# Editing a nanobody against UniProt Q8WUJ3

The target is the protein with UniProt accession Q8WUJ3, possibly one domain of it.

Target sequence: NDFAYIEVDGKKYPSSEDGIQVVVIDGNQGRVVSHTSFRNSILQGIPWQLFNYVATIPDNSIVLMASKGRYVSRGPWTRVLEKLGADRGLKLKEQMAFVGFKGSFRPIWVTLDTEDHKAKIFQVVPIPVVKKKKL

Starting nanobody (both chains are numbered sequentially, without an antibody scheme): QVQLVESGGGLVQPGGSLRLSCAASGFTFSDYDMTWVRQAPGKGPEWIAYIYDSGDTMRDDSTKGRFTISRDNAKNTLYLQMTSLKPEDTALYYCARGFPEWSPFDYRGPGTQVTVSS

Computed backbone of the complex, before any changes:
């Protein structure tokens, strides 16, 4: 079925289950420090695993998210996107890709692409010690 | 000490209405998103509605517009207005804090029982 992955500096992070995958990059060094998936059963109710995960992400982190298959596109979990810099009130379509940031400001490169067929972001993110990243 | 205390549940006939309240104390209520969750016996928790610190809301489509979340920041109180109640709405209803700290295990109330039965 659907092909979904996150790619950072040439390394791919695939997802095997429908839902949302997340990759966290240290904003000072540009290194991937975490890759995690959240299946639909977690996203539909109170998504405690996702909330706790995001709460533990250090400030100054780049947070990449991508949908896999038919994901839960509504509900309290979507507030996480807004806290990572997405515009409030956006409706998610059948696919999404997101480049966000955990910190006290919203960088200009924070981006959400959501489409019914395919969502894709290709982006170079400047950081102080500089690494490029790509969804 | 964070406290959330729900009230307003009870026994109601199908088609009836209830308004649930959640009194909050021990934190700056207006800084937090809030949510209502229900749990029927033997089932996992099911979020009902979510309200932002700004007052904007989300709700679960499964209630089909029958439930409305609101907040009164001056009274540190969260509300759930429930209408057209059905037997499948029978559950323990509780409130919980959302962002910036989402820890429903630590920061939810004990809940108020809603029973819809003829």

All structures and binding outcomes here are predictions, with no affinity measurements behind them.

## Step 1

Problem: The starting nanobody has no reliable pose, so its contacts are unknown. What does Y50Q+W102V, replacing aromatics in CDR2 and CDR3, do?

Solution: It is predicted to impair binding, and the start remains the working design. The variant also lacks a reliable pose, so contacts cannot explain the loss.

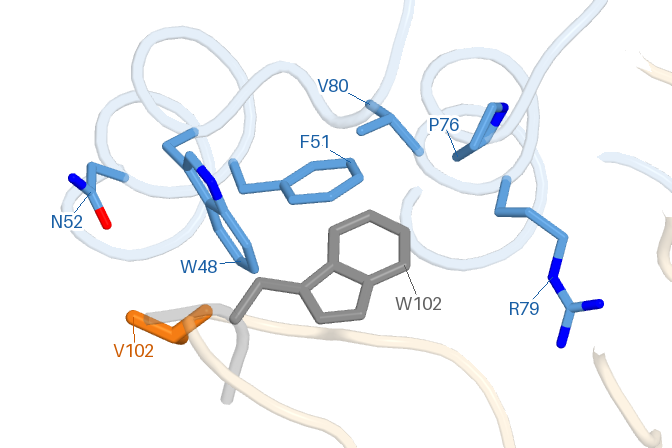
W102V is shown with the old side chain gray, the new one orange, and target residues, including Trp48, Phe51 and Arg79, blue. Here and below, any dashes link polar atoms that lie close in one sampled model; the text follows the consensus of the predictions, so the two can differ.

## Step 2

Problem: D53Q+W102M removes a CDR2 charge and puts a flexible side chain in CDR3. Neither old residue has known contacts. How does it fare?

Solution: It scores about level with the working design and is dropped. Gln53 finds no consistent partner, while Met102 rests against target Val54, Lys83, Leu84 and Lys102 without an evident net benefit.

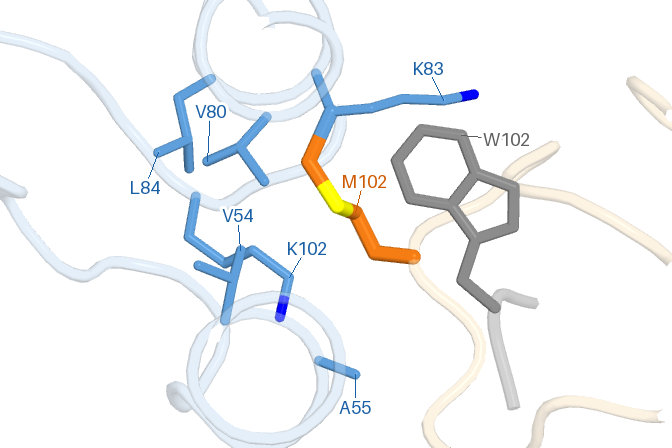
W102M appears near target Val54, Lys83, Leu84 and Lys102, with the old binder overlaid on the new pose.

## Step 3

Problem: P100S+P104L replaces two CDR3 prolines whose contacts are unknown. What follows?

Solution: The pair brings a predicted gain and enters the working design, which now has a defined pose. Ser100 grazes target Ala55, and Leu104 sits against target Asn52. Proline restricts the backbone, so its removal may let the loop fit the target helix, though neither edit is tested alone.

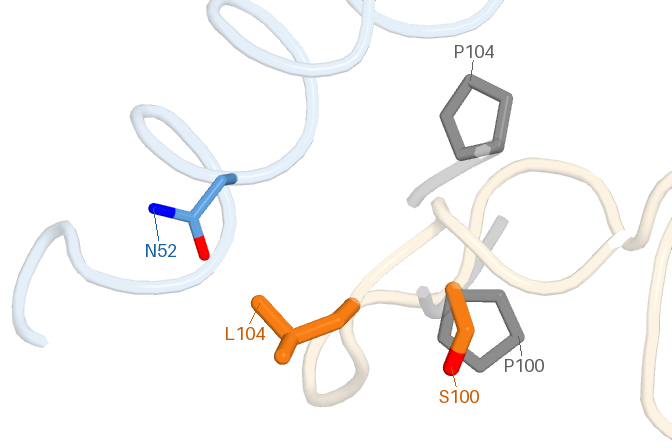
P100S+P104L is shown with target Asn52, the old binder overlaid on the new pose.

## Step 4

Problem: In CDR3, Leu104 meets target Asn52, Phe105 brushes target Trp48 and Asn52, and Tyr107 has no stable contact. What comes of L104P+F105W+Y107S?

Solution: The result is a predicted loss, and the edits are discarded. The binder can no longer be placed reliably. Restoring Pro104 may constrain the loop again, but the other edits could also be responsible.

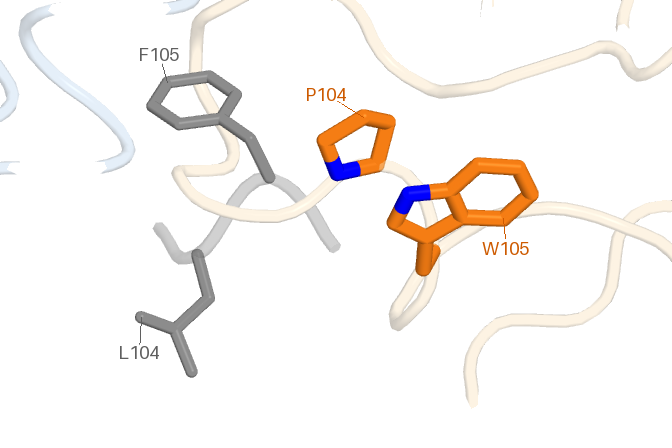
L104P+F105W is shown with the old binder overlaid on the new pose and no target residue close enough to draw.

## Step 5

Problem: CDR1 Thr35 lies against target Ile46, while CDR3 Leu104 and Asp106 meet target Asn52 and Trp48, respectively. How does T35M+L104S+D106Y compare?

Solution: Predicted binding is about unchanged, so the working design stays. Met35 reaches target Trp48 and Pro76, Tyr106 covers target Ile46 and Trp48, and Ser104 only skims Asn52. Framework Pro45 and Trp47 gain contacts with target Ile46 and Gln44, but target Arg88 loses its hydrogen bond with binder Ser54 and its salt bridge with binder Asp56. These changes may cancel.

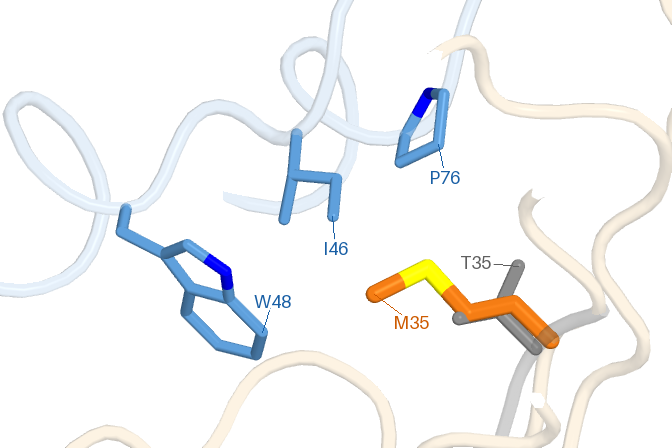
T35M is shown beside target Ile46, Trp48 and Pro76.

## Step 6

Problem: CDR1 Tyr32 has no regular partner, CDR2 Met58 lies on target Gly75, Pro76 and Arg79, and binder Leu104 meets target Asn52. What does Y32H+M58F+L104Y do?

Solution: It is expected to hurt binding and is not kept. No dependable pose remains. A rigid ring may fit poorly where flexible Met58 lay, but the three edits cannot be separated here.

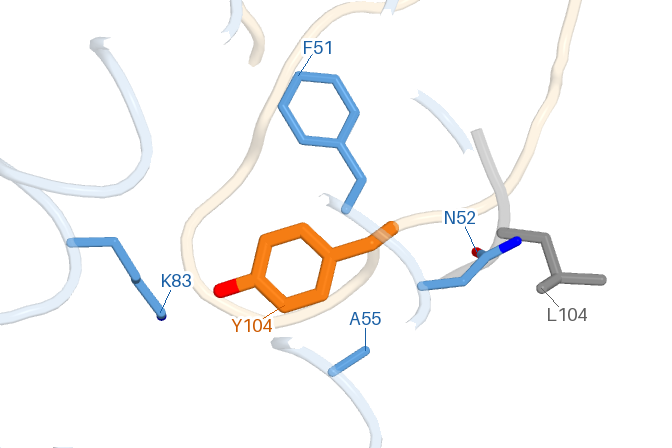
L104Y is shown with target Phe51, Asn52, Ala55 and Lys83.

## Step 7

Problem: Of CDR3 Ser103, Leu104 and Tyr107, only the leucine consistently touches the target, at Asn52. What is the effect of S103D+L104A+Y107I?

Solution: This variant is predicted to improve binding and becomes the working design. Ala104 nestles against target Phe51 and Asn52, Ile107 grazes target Trp48, and Asp103 has no stable partner.

Elsewhere, binder Tyr50 and Ala96 reach target Phe51 and Trp48, respectively, and binder Asp53 forms a salt bridge with target Arg79. Binder Ser54 loses its hydrogen bond to target Arg88. A less bulky CDR3 may settle better against the helices, though credit belongs to the whole set.

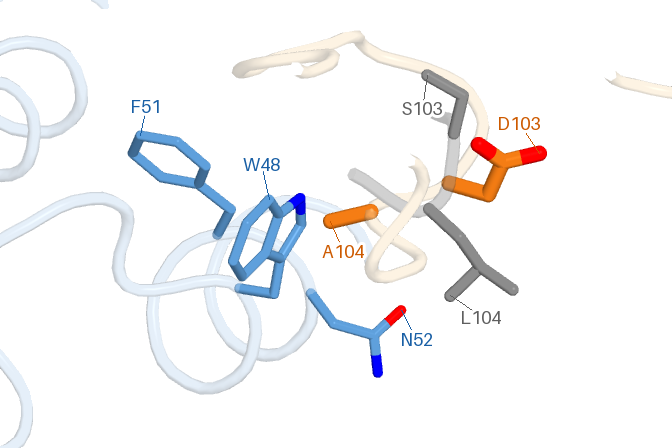
S103D+L104A is shown near target Trp48, Phe51 and Asn52.

## Step 8

Problem: CDR3 Phe99 contacts Phe51, Val54, Arg79, Val80 and Lys83 on the target helices. Binder Ala104 meets target Phe51 and Asn52, while target Trp48 has a hydrogen bond with the binder's Phe105 backbone and a light touch from Ile107. How does F99W+A104Y+F105H+I107Y fare?

Solution: It scores about even and is set aside. Trp99 and Tyr104 both add target Ala55, the Tyr104 backbone bonds to Asn52, and His105 and Tyr107 preserve the Trp48 contacts. The framework gains contacts too, but losses including binder Asp53's bridge to target Arg79 may offset the additions.

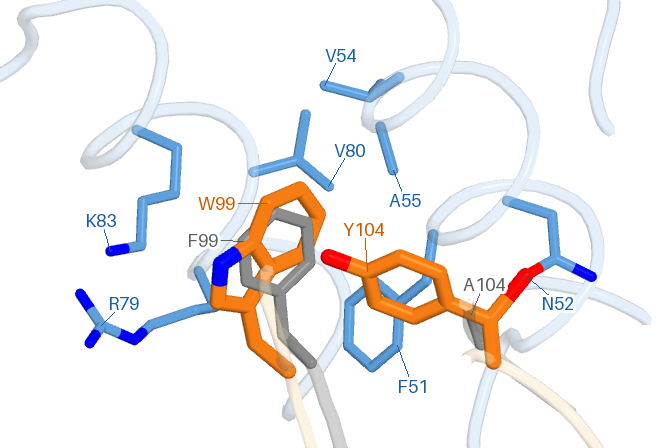
F99W+A104Y is shown among target Phe51, Asn52, Ala55, Arg79 and Lys83.

## Step 9

Problem: Binder Phe99 still spans both target helices, and the Phe105 backbone bonds to target Trp48. What does just F99W+F105H do?

Solution: No clear change is predicted, and the working design stands. Trp99 adds target Ala55, but His105 only brushes Trp48. Other packing shifts both ways, with Trp48 gaining binder Ala104 and losing binder Ala96, which suggests an even trade.

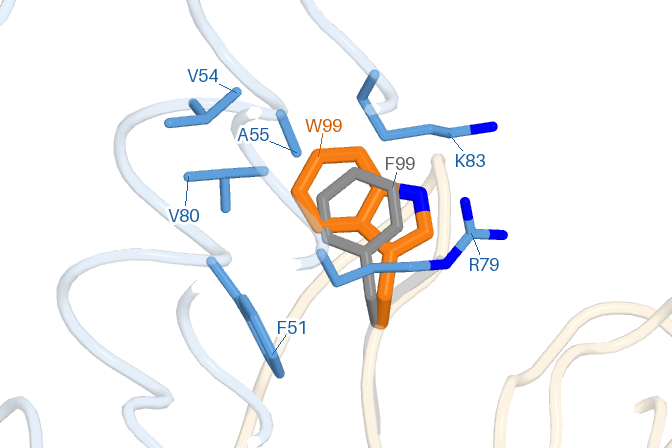
F99W is shown with target Phe51, Val54, Ala55, Arg79, Val80 and Lys83.

## Step 10

Problem: Binder Phe99 and Phe105 have those same contacts, while neighboring Trp102 and Asp103 make no lasting ones. What about F99W+W102K+D103S+F105H?

Solution: It scores slightly above the working design and replaces it. Trp99 again adds target Ala55, which Lys102 also grazes, and Ser103 skims target Asn52 and Thr56. His105 has no stable contact, and binder Tyr50 and Ala104 lose packing.

Comparison with step 9 points to W102K+D103S, which makes the loop more positive, as the source of the small predicted gain in this background. The contacts do not clearly explain it.

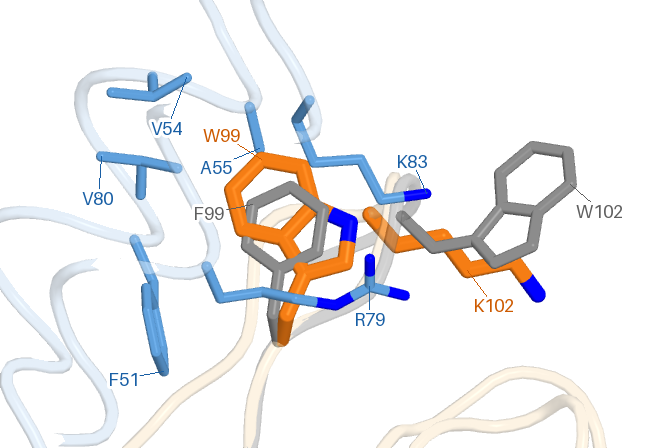
F99W+W102K is shown near target Phe51, Val54, Ala55 and Lys83.

## Step 11

Problem: CDR1 Thr35 rests on target Ile46, while binder Tyr32 and Ile107 lack consistent partners. How does Y32H+T35I+I107V compare?

Solution: The prediction hardly moves, so the edits are dropped. Ile35 keeps the Ile46 contact, His32 remains unengaged, and Val107 brushes target Trp48. Neither a more hydrophobic residue 35 nor a new hydrogen bond from binder Ser103 to target Asn52 seems to add much in this combination.

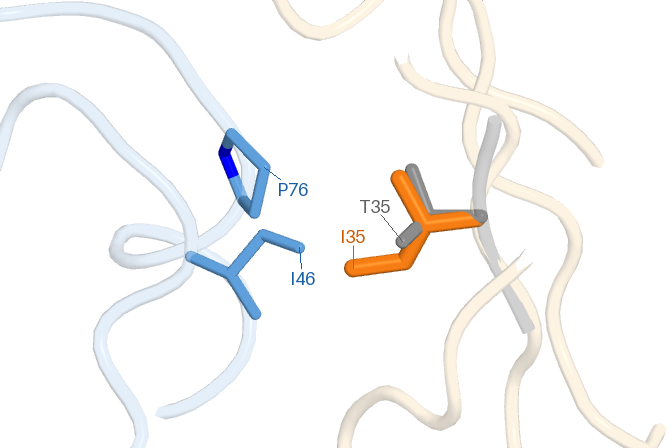
T35I is shown beside target Ile46 and Pro76.

## Step 12

Problem: CDR3 Trp99 covers target Phe51, Val54, Ala55, Arg79, Val80 and Lys83. What happens with W99I?

Solution: Binding is predicted to stay about the same, and Trp99 is retained. Ile99 reaches only Phe51 and Lys83, but binder Tyr50 picks up target Phe51 and Arg79, and binder Trp47 meets target Ile46. These residues may compensate for the smaller hydrophobic side chain.

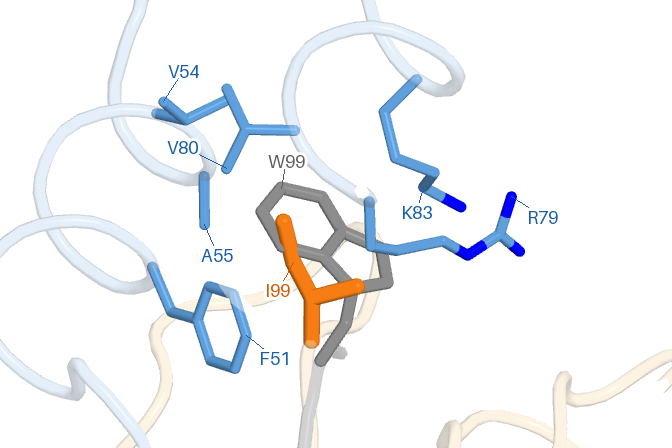
W99I is shown with target Phe51, Val54, Ala55, Arg79, Val80 and Lys83.

## Step 13

Problem: The backbone of CDR3 Ala104 hydrogen-bonds to target Asn52, and binder Ile107 has no regular contact. What does A104Y+I107V do?

Solution: It scores roughly level and is not adopted. Tyr104 hydrogen-bonds to target Trp48 and lies against both that residue and target Phe51, while Val107 grazes Trp48. Losing binder Asp53's salt bridge to target Arg79 may cancel the benefit of aromatic packing.

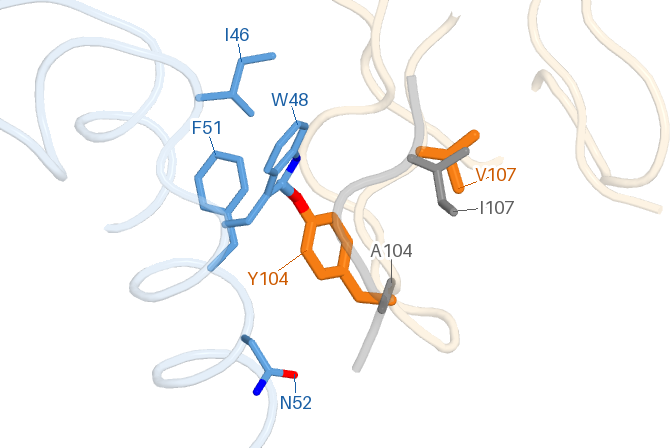
A104Y+I107V is shown near target Ile46, Trp48, Phe51 and Asn52.

## Step 14

Problem: With the binder's Ala104 backbone still bonded to target Asn52, what does A104Y do alone?

Solution: The predicted effect is neutral, and Ala104 stays. Tyr104 again engages target Trp48 and Phe51, and the framework gains contacts with target Gln44, Gly45 and Arg74. However, binder Asp53 and Met58 lose target Arg79 and Gly75, respectively. That salt bridge disappears in every A104Y variant, suggesting that the ring shifts the binder and exchanges one set of contacts for another.

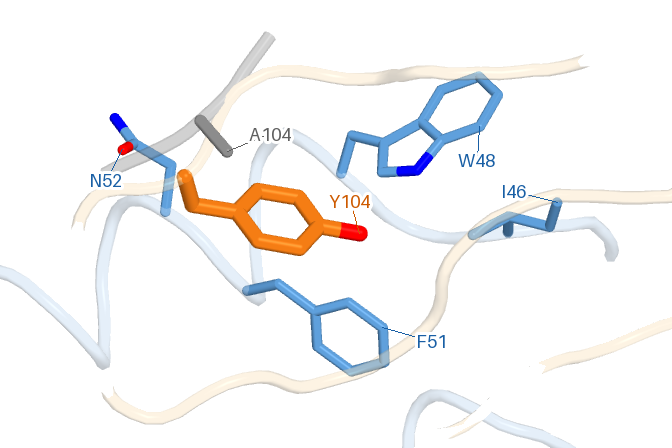
A104Y is shown with target Ile46, Trp48, Phe51 and Asn52.

## What this target wants from a binder

The best design comes from step 10 and differs from the start by F99W+P100S+W102K+P104A+F105H+Y107I. It scores far above the start, and its interface is predicted with moderate confidence.

Final sequence: QVQLVESGGGLVQPGGSLRLSCAASGFTFSDYDMTWVRQAPGKGPEWIAYIYDSGDTMRDDSTKGRFTISRDNAKNTLYLQMTSLKPEDTALYYCARGWSEKSAHDIRGPGTQVTVSS

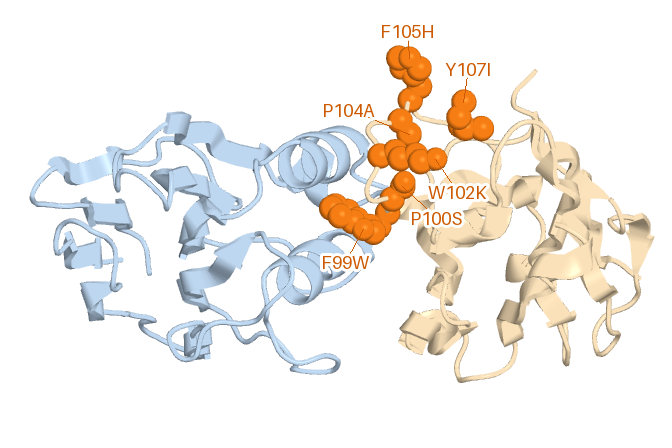
The final complex shows the target in pale blue, the binder in pale orange, and side chains that differ from the start as orange spheres.

The predictions favor a binder with acidic side chains facing the target's basic ones. Binder Asp33 and Asp53 pair with target Arg79, Asp56 with target Arg88, Glu101 with target Lys83, and framework Asp61 with target Arg74. Binder Tyr52 adds a hydrogen bond to target Glu82.

Largely nonpolar packing accompanies these pairs. Binder Thr35 and Val37 meet target Ile46, binder Trp47, Tyr50 and Met58 cover target Pro76, and binder Asp106 leans on target Trp48. None of these charged or packing positions is edited alone, so their importance is inferred from the modelled structure.

In CDR3, the predictions favor a loop without prolines at 100 and 104. Position 99 meets the helices with a hydrophobic side chain, where isoleucine does about as well as tryptophan. Alanine suffices at 104, and tyrosine brings no net advantage. The changes to avoid, each seen only within a combination predicted to hurt, include restoring Pro104, replacing Met58 with phenylalanine, and replacing Tyr50 with glutamine. Extra packing that costs a salt bridge to target Arg79 or Arg88 brings no predicted gain.